Reshaping a minibinder for a CoA-binding protein

The starting design is a 63-residue helical minibinder that rests its second and fourth helices against a CoA-binding protein from Actinomycetota. All structures here are computer models, and every binding outcome is a prediction drawn from them.

Target sequence: MLKERAAVIAVVGATDHLEKYGAIIYRDLKGRGHRVLAVNPNTETVDDDPAYPSLRDLPEKPDIVDFVVPADIGLGVAKTAVASGLNNIWLQPGAESRELISFLEQSGLDYDYDSCIMVQARHARASR

Starting binder: SYFEELKEALKNDRALFEAFGVDFMQSYLAGDPNMEERFGLSPEEQDEMYAVLMRQQFAYDNQ

Folding the sequences together gives this model.
């Protein structure tokens, strides 16, 4: 779905540390033609693009917010997303937790963390 | 199994983790049709390895 259309994607955890998966993911999405917005409070640029310290600072509304940060950091980011009227949250593996998912459910946001659920579902179906 | 042994090896060798992780992630995100042959992992194991690598990187970053 994402691979077939240019979308505006905020990547929370984008970085210039090229060995980190936030760097690989950001550059992959950008190279496919998506409009990517780097969210990282610790740098002013990512891949020569402006980096924004918070979702509230973004210059336009993203279609998807991709969480590439640990779940404890992600909870605060999710609270900012609700406060900023954002939707369509993608939780990469390791970004999800029971507390974060409970918060998103209570807030009524559209979100996906199918990496956890899909891995579990795939194991159940692929057990033989 | 090879997959379980690979996961254990990656946990115990940070240099191996870093080298394997970059190669795997780039190929996985690109949708390389030869992933199963190149890495010796089934499609389901590839999806699980993606999650393993992501979580393990976060664990290293918190240390």
């Amino acid at each position: 779905m994402l691979k077939e259309r240019a979308a505006v994607i905020a990547v929370v955890g984008a970085t210039d540390h090229l060995e980190k998966y936030g760097a690989i993911i950001y550059r992959d999405l950008k190279g496919r033609g998506h409009r990517v917005l780097a969210v990282n409070p610790n740098t002013e640029t990512v891949d020569d693009d402006p980096a924004y310290p918070s979702l509230r600072d973004l210059p336009e509304k993203p279609d998807i917010v991709d969480f590439v940060v640990p779940a404890d950091i992600g909870l605060g980011v999710a609270k900012t997303a609700v406060a900023s009227g954002l939707n369509n949250i993608w939780l990469q593996p390791g970004a999800e937790s029971r507390e974060l998912i409970s918060f998103l459910e209570q807030s009524g946001l559209d979100y996906d963390y199918d990496s956890c659920i899909m891995v579990q579902a795939r194991h159940a179906r692929a057990s033989r | 199994s090879y997959f379980e042994e690979l996961k254990e090896a990656l946990k115990n060798d940070r240099a191996l983790f870093e080298a394997f992780g970059v190669d795997f992630m780039q190929s996985y995100l690109a949708g390389d049709p030869n992933m199963e042959e190149r890495f010796g992992l089934s499609p389901e194991e590839q999806d699980e390895m993606y999650a393993v690598l992501m979580r393990q990187q976060f664990a290293y970053d918190n240390q």

From the binder's second helix, M25 and L29 lie against a target helix bearing Y21, I24, I25 and D28. The fourth helix runs past the target's Y21 and its loops around P70 and P93, with binder R55 and D61 forming salt bridges to target E96 and K20. Each candidate makes one substitution in the binder and is compared with the baseline, the best design so far.

Where does E18K stand relative to the starting design? About level in predicted binding, so it is set aside. Binder E18, on the second helix, has no lasting contact with the target. Lysine reaches the target's E19, but bringing these opposite charges together yields no clear gain.

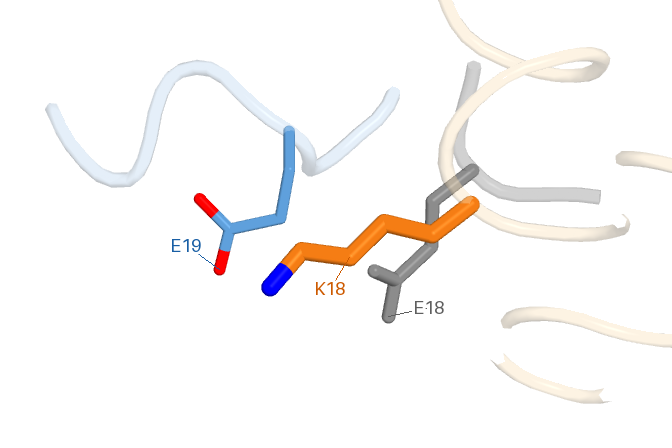
E18K near target E19, with the old side chain gray, the new one orange and target residues blue. Throughout, dashed lines are the polar contacts of just the one model drawn; a bond that most other predictions lack is treated as absent in the text.

Does Y50H improve recognition of the target? No, predicted recognition worsens. On the fourth helix, tyrosine hydrogen-bonds to target Q92 and rests against P93. The shorter histidine keeps P93 and picks up S115 and C116, but loses the hydrogen bond, which may be the costly part.

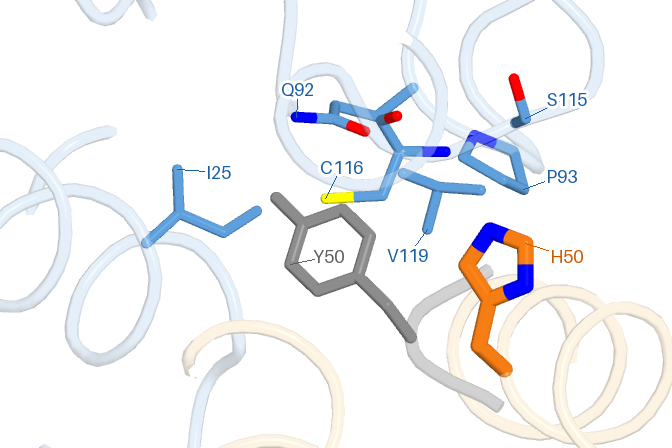
Y50H with target I25, Q92, P93, S115 and C116.

Would A30V make this a poorer binder? Probably, according to the models. Alanine on the second helix only grazes target D28 and R32, and valine does much the same while brushing R122. Binder R55 also gains a salt bridge to target D114, so the contacts offer no clear reason for a decline.

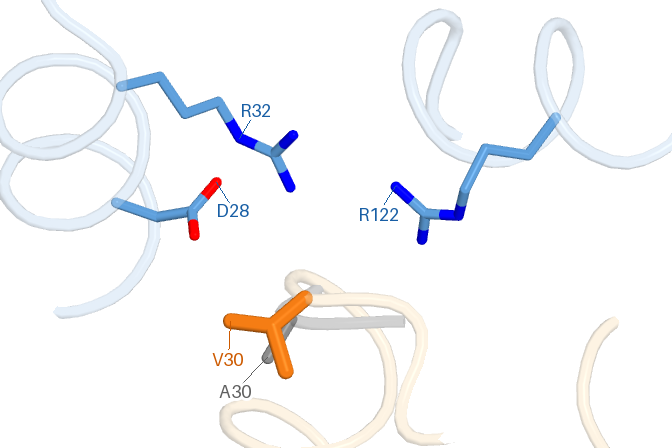
A30V near target D28, R32 and R122, with the old binder overlaid on the new pose.

Is the Q26R variant a stronger binder? Yes, it is predicted to be stronger, and it becomes the baseline. Glutamine on the second helix hardly reaches target I24, whereas arginine settles against it. The hydrocarbon stretch of the longer side chain plausibly covers more of this nonpolar residue.

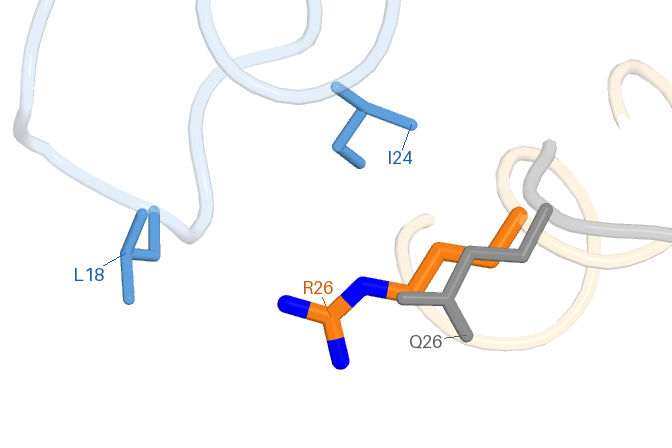
Q26R beside target L18 and I24.

Could Q57H boost binding? No, predicted binding stays about level, and glutamine remains. From the fourth helix, Q57 lies against target K20 and Y21 and hydrogen-bonds to the backbone of E19 and Y21. Histidine preserves all of this except the bond to E19, which suggests that bond is dispensable.

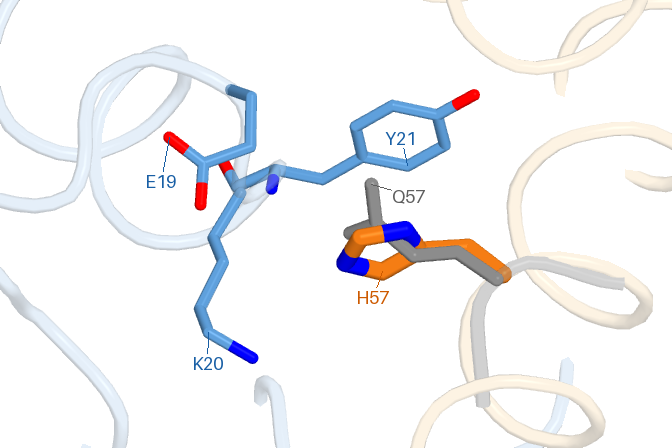
Q57H with target E19, K20 and Y21.

How does M25L compare with the baseline? It falls far behind in the predictions. Leucine touches target Y21 and I24 just as methionine does, but binder R26 loses hold of target I24, and binder M54 of target I25. Perhaps a branched side chain fits less easily here than flexible methionine, disturbing the surrounding packing.

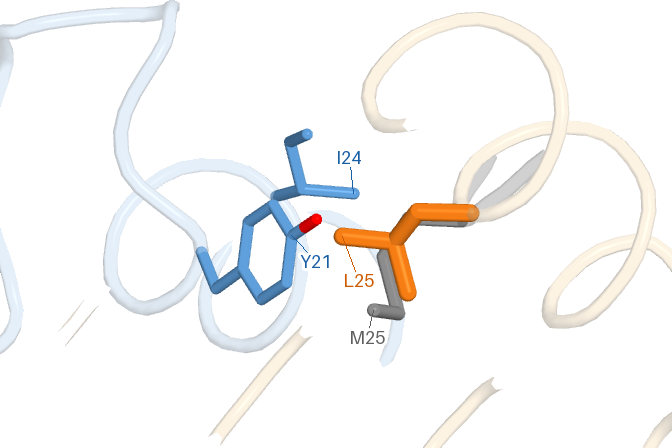
M25L against target Y21 and I24.

Does F17S help the binder recognize its target? No, modeled recognition is essentially unaffected, and the baseline stands. Phenylalanine on the second helix only skims target Y21, and serine makes no persistent contact. The ring seems to contribute little to this interface.

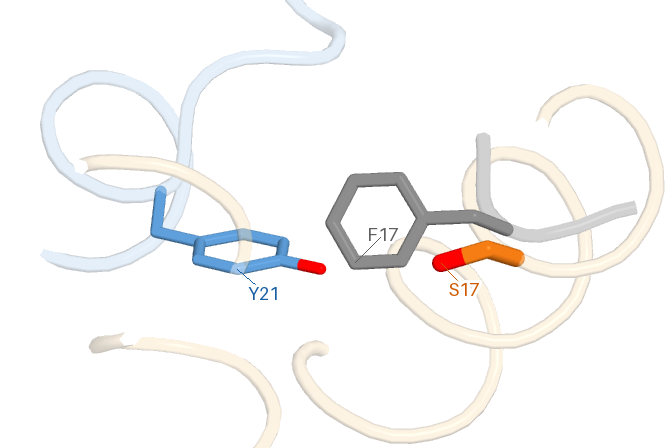
F17S near target Y21.

Suppose L29A were present: would binding suffer? Yes, the predicted loss is large. Leucine nestles against target I24, I25 and D28, while its backbone hydrogen-bonds to R32. Alanine retains D28 and the backbone bond, and adds contacts with M118 and R122, but it no longer reaches either isoleucine. Losing that hydrophobic packing is the likely cause.

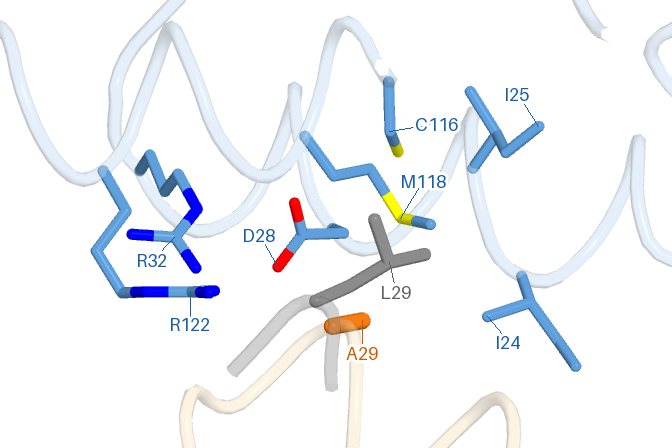
L29A among target I24, I25, D28, R32, M118 and R122.

Does N62Y make a stronger binder? Yes, the models favor it, and it joins R26 in the baseline. Asparagine near the end of the fourth helix has only a glancing contact with target P70. Tyrosine lies against both P70 and I73, presumably because its broad ring suits this nonpolar patch.

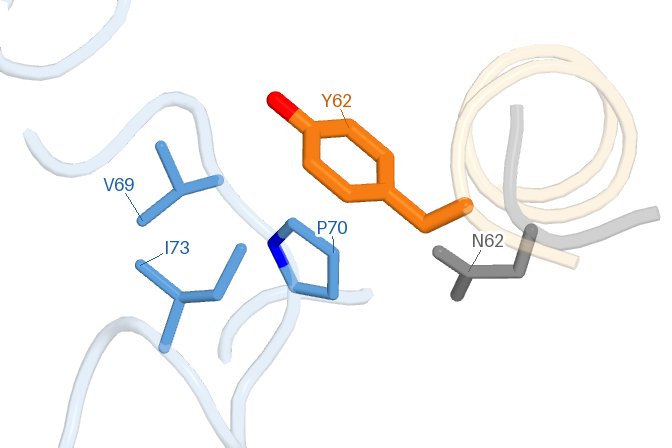
N62Y with target V69, P70 and I73.

Could D47E strengthen binding? Yes, it is predicted to, and it is carried forward too. Aspartate on the fourth helix has no regular partner on the target, while glutamate comes close to target D114. Like charges should repel, so the contacts leave this gain unexplained.

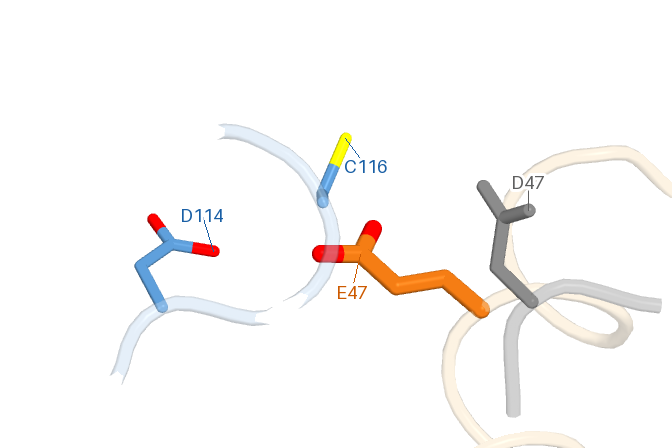
D47E near target D114 and C116.

Where does L29Q stand against this updated baseline? Far behind in predicted binding. With polar glutamine replacing the leucine that covers target I24 and I25, the binder cannot be placed with confidence, so no new contacts can be trusted. As with alanine, the inference is that this spot needs a sizable hydrophobic side chain.

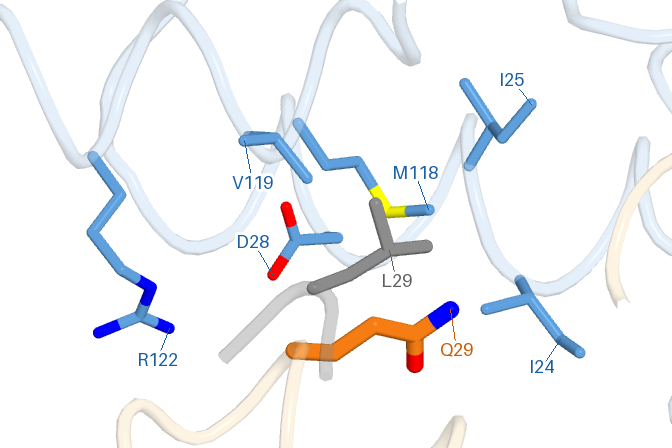
L29Q with target I24, I25, D28, M118, V119 and R122.

Does Q57K improve recognition? No, predicted recognition worsens sharply. Lysine keeps none of glutamine's contacts with target E19, K20 and Y21. The binder shifts, pulling its F58 away from target V68, V69 and P70. Glutamine and histidine both hydrogen-bond to the backbone of target Y21, so losing that bond may matter, as may putting a positive charge beside target K20.

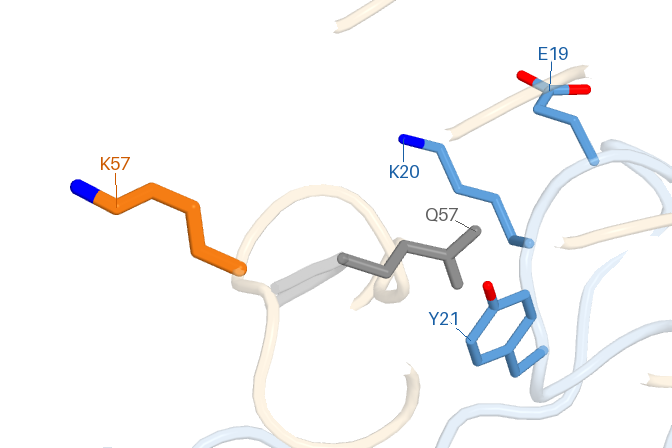
Q57K near target E19, K20 and Y21.

Would P43E weaken the binder? No, it is predicted to be about as good as before, and proline stays. Neither residue at this position, early in the fourth helix, engages the target, which fits the lack of effect.

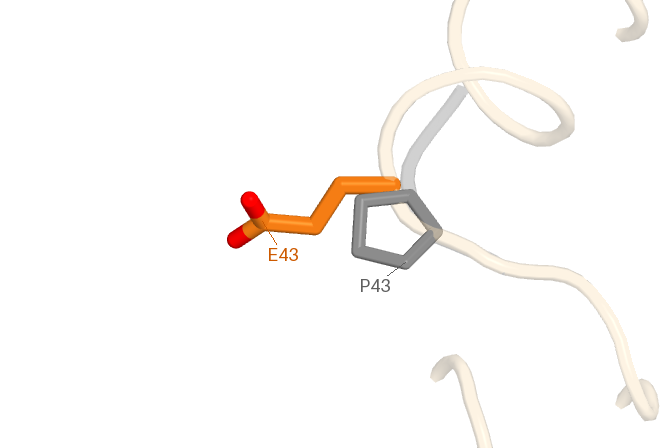
P43E, with no target residue close enough to draw.

Is the L53P variant a stronger binder? No, it is predicted to be far weaker. Leucine leans on target Y21 from the middle of the fourth helix, and with proline there, no reliable binding arrangement emerges. Proline lacks the backbone hydrogen a helix needs, so the damage may come from distorting the helix as well as from removing leucine.

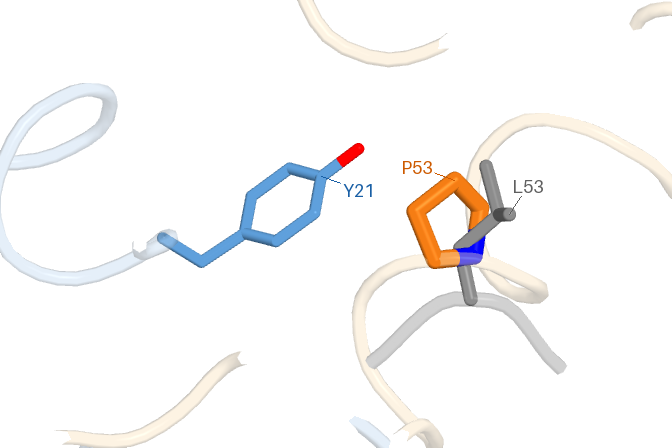
L53P beside target Y21.

Could F58S give binding a boost? No, it reduces predicted binding. Phenylalanine on the fourth helix spans target V68, V69, P70 and G94. Serine touches only G94, and its new hydrogen bond to that residue's backbone apparently cannot make up for the lost nonpolar contact.

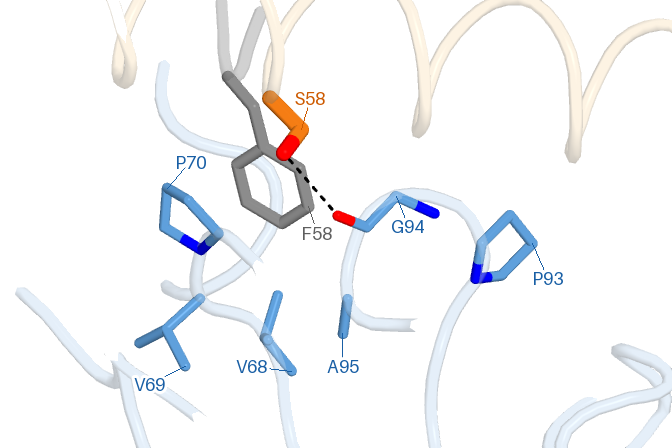
F58S with target V68, V69, P70, P93 and G94.

How does A30W measure up to the baseline? It comes in behind on predicted binding. In the current baseline, the backbone of A30 hydrogen-bonds to target R32. Tryptophan loses that bond and merely brushes D28 and R32, while binder M54 slips off target Q92. Together with the probable decline for valine, this suggests that extra bulk is unwelcome here.

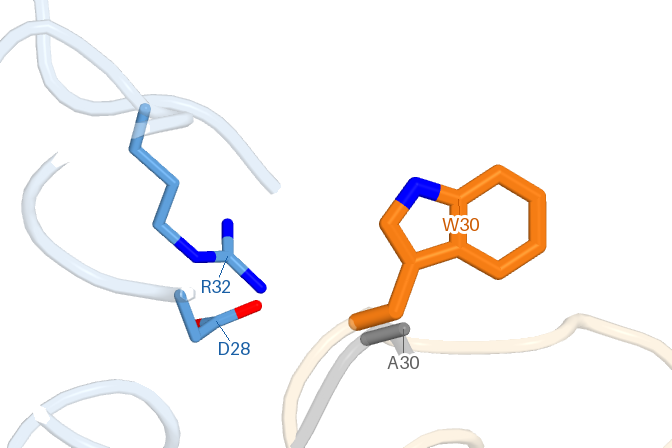
A30W near target D28 and R32.

Does F58K confer better recognition? No, the models show it worsening. Lysine reaches the same target residues as phenylalanine, adds A95 and hydrogen-bonds to the backbone of P93. However, binder R55 loses contact with target G94, and binder Y62 with target I73. Given the serine result, these loops seem to prefer a large hydrophobic ring to a polar or charged group.

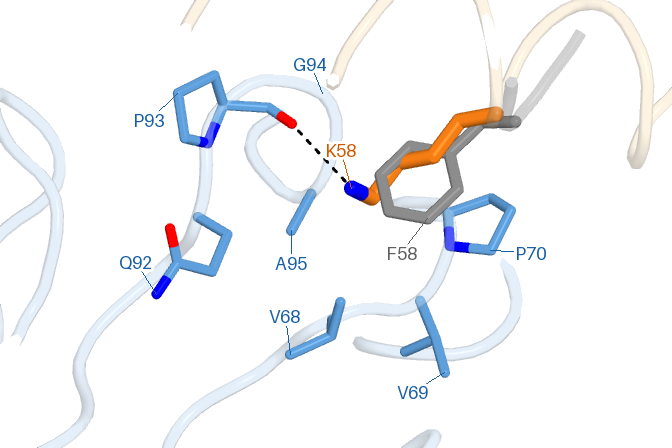
F58K with target V68, V69, P70, P93, G94 and A95.

Suppose E47K were introduced: would the binder be poorer? No, it is predicted to do about as well, so glutamate is retained. Lysine removes the like-charge pairing with target D114, but only grazes D114 and S115. Since opposite charges fare alike, charge is unlikely to explain the advantage over aspartate. Greater length or helix-forming tendency, which glutamate and lysine share, might.

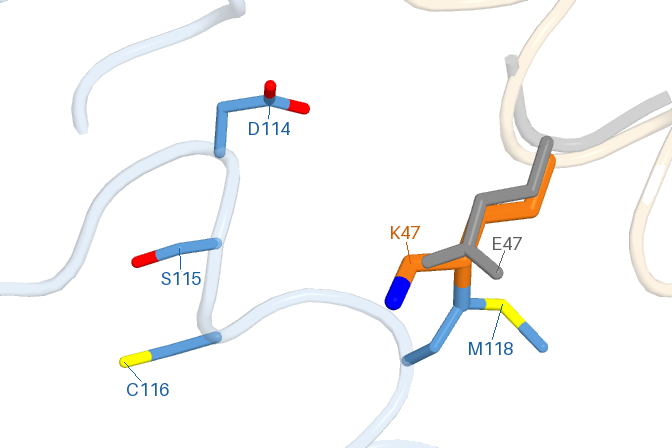
E47K near target D114, S115, C116 and M118.

The best design overall carries Q26R, D47E and N62Y. It has a confidently modeled interface and is predicted to bind far better than the starting design.

Final binder: SYFEELKEALKNDRALFEAFGVDFMRSYLAGDPNMEERFGLSPEEQEEMYAVLMRQQFAYDYQ

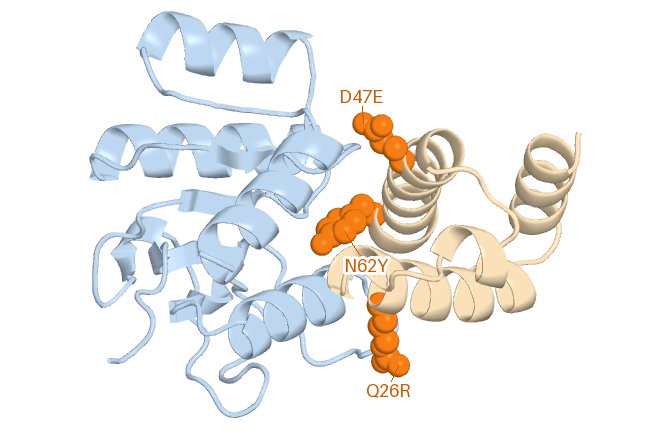
The final complex, with the target pale blue, the binder pale orange and the side chains that differ from the start as orange spheres.

For this target, the predictions favor well-fitted nonpolar contact in two areas. Against the target helix bearing Y21, I24 and I25, the binder does best with methionine at 25, leucine at 29 and arginine reaching in from 26, with leucine at 53 in an unbroken fourth helix. Across the target's V68, V69, P70 and I73, aromatic rings at binder positions 58 and 62 are preferred.

The models also favor tyrosine at binder position 50, bonding to target Q92, and glutamine or histidine at 57, bonding to the backbone of target Y21. Binder position 47 accepts glutamate or lysine, while 17, 18 and 43 tolerate the changes tried. Binder M54, R55 and D61 remain in the interface, but their importance is untested.

The choices to avoid in the binder, on these predictions, are above all leucine at 25, a small or polar residue at 29, proline at 53 and lysine at 57. Histidine at 50, serine or lysine at 58 and added bulk at 30 are also disfavored.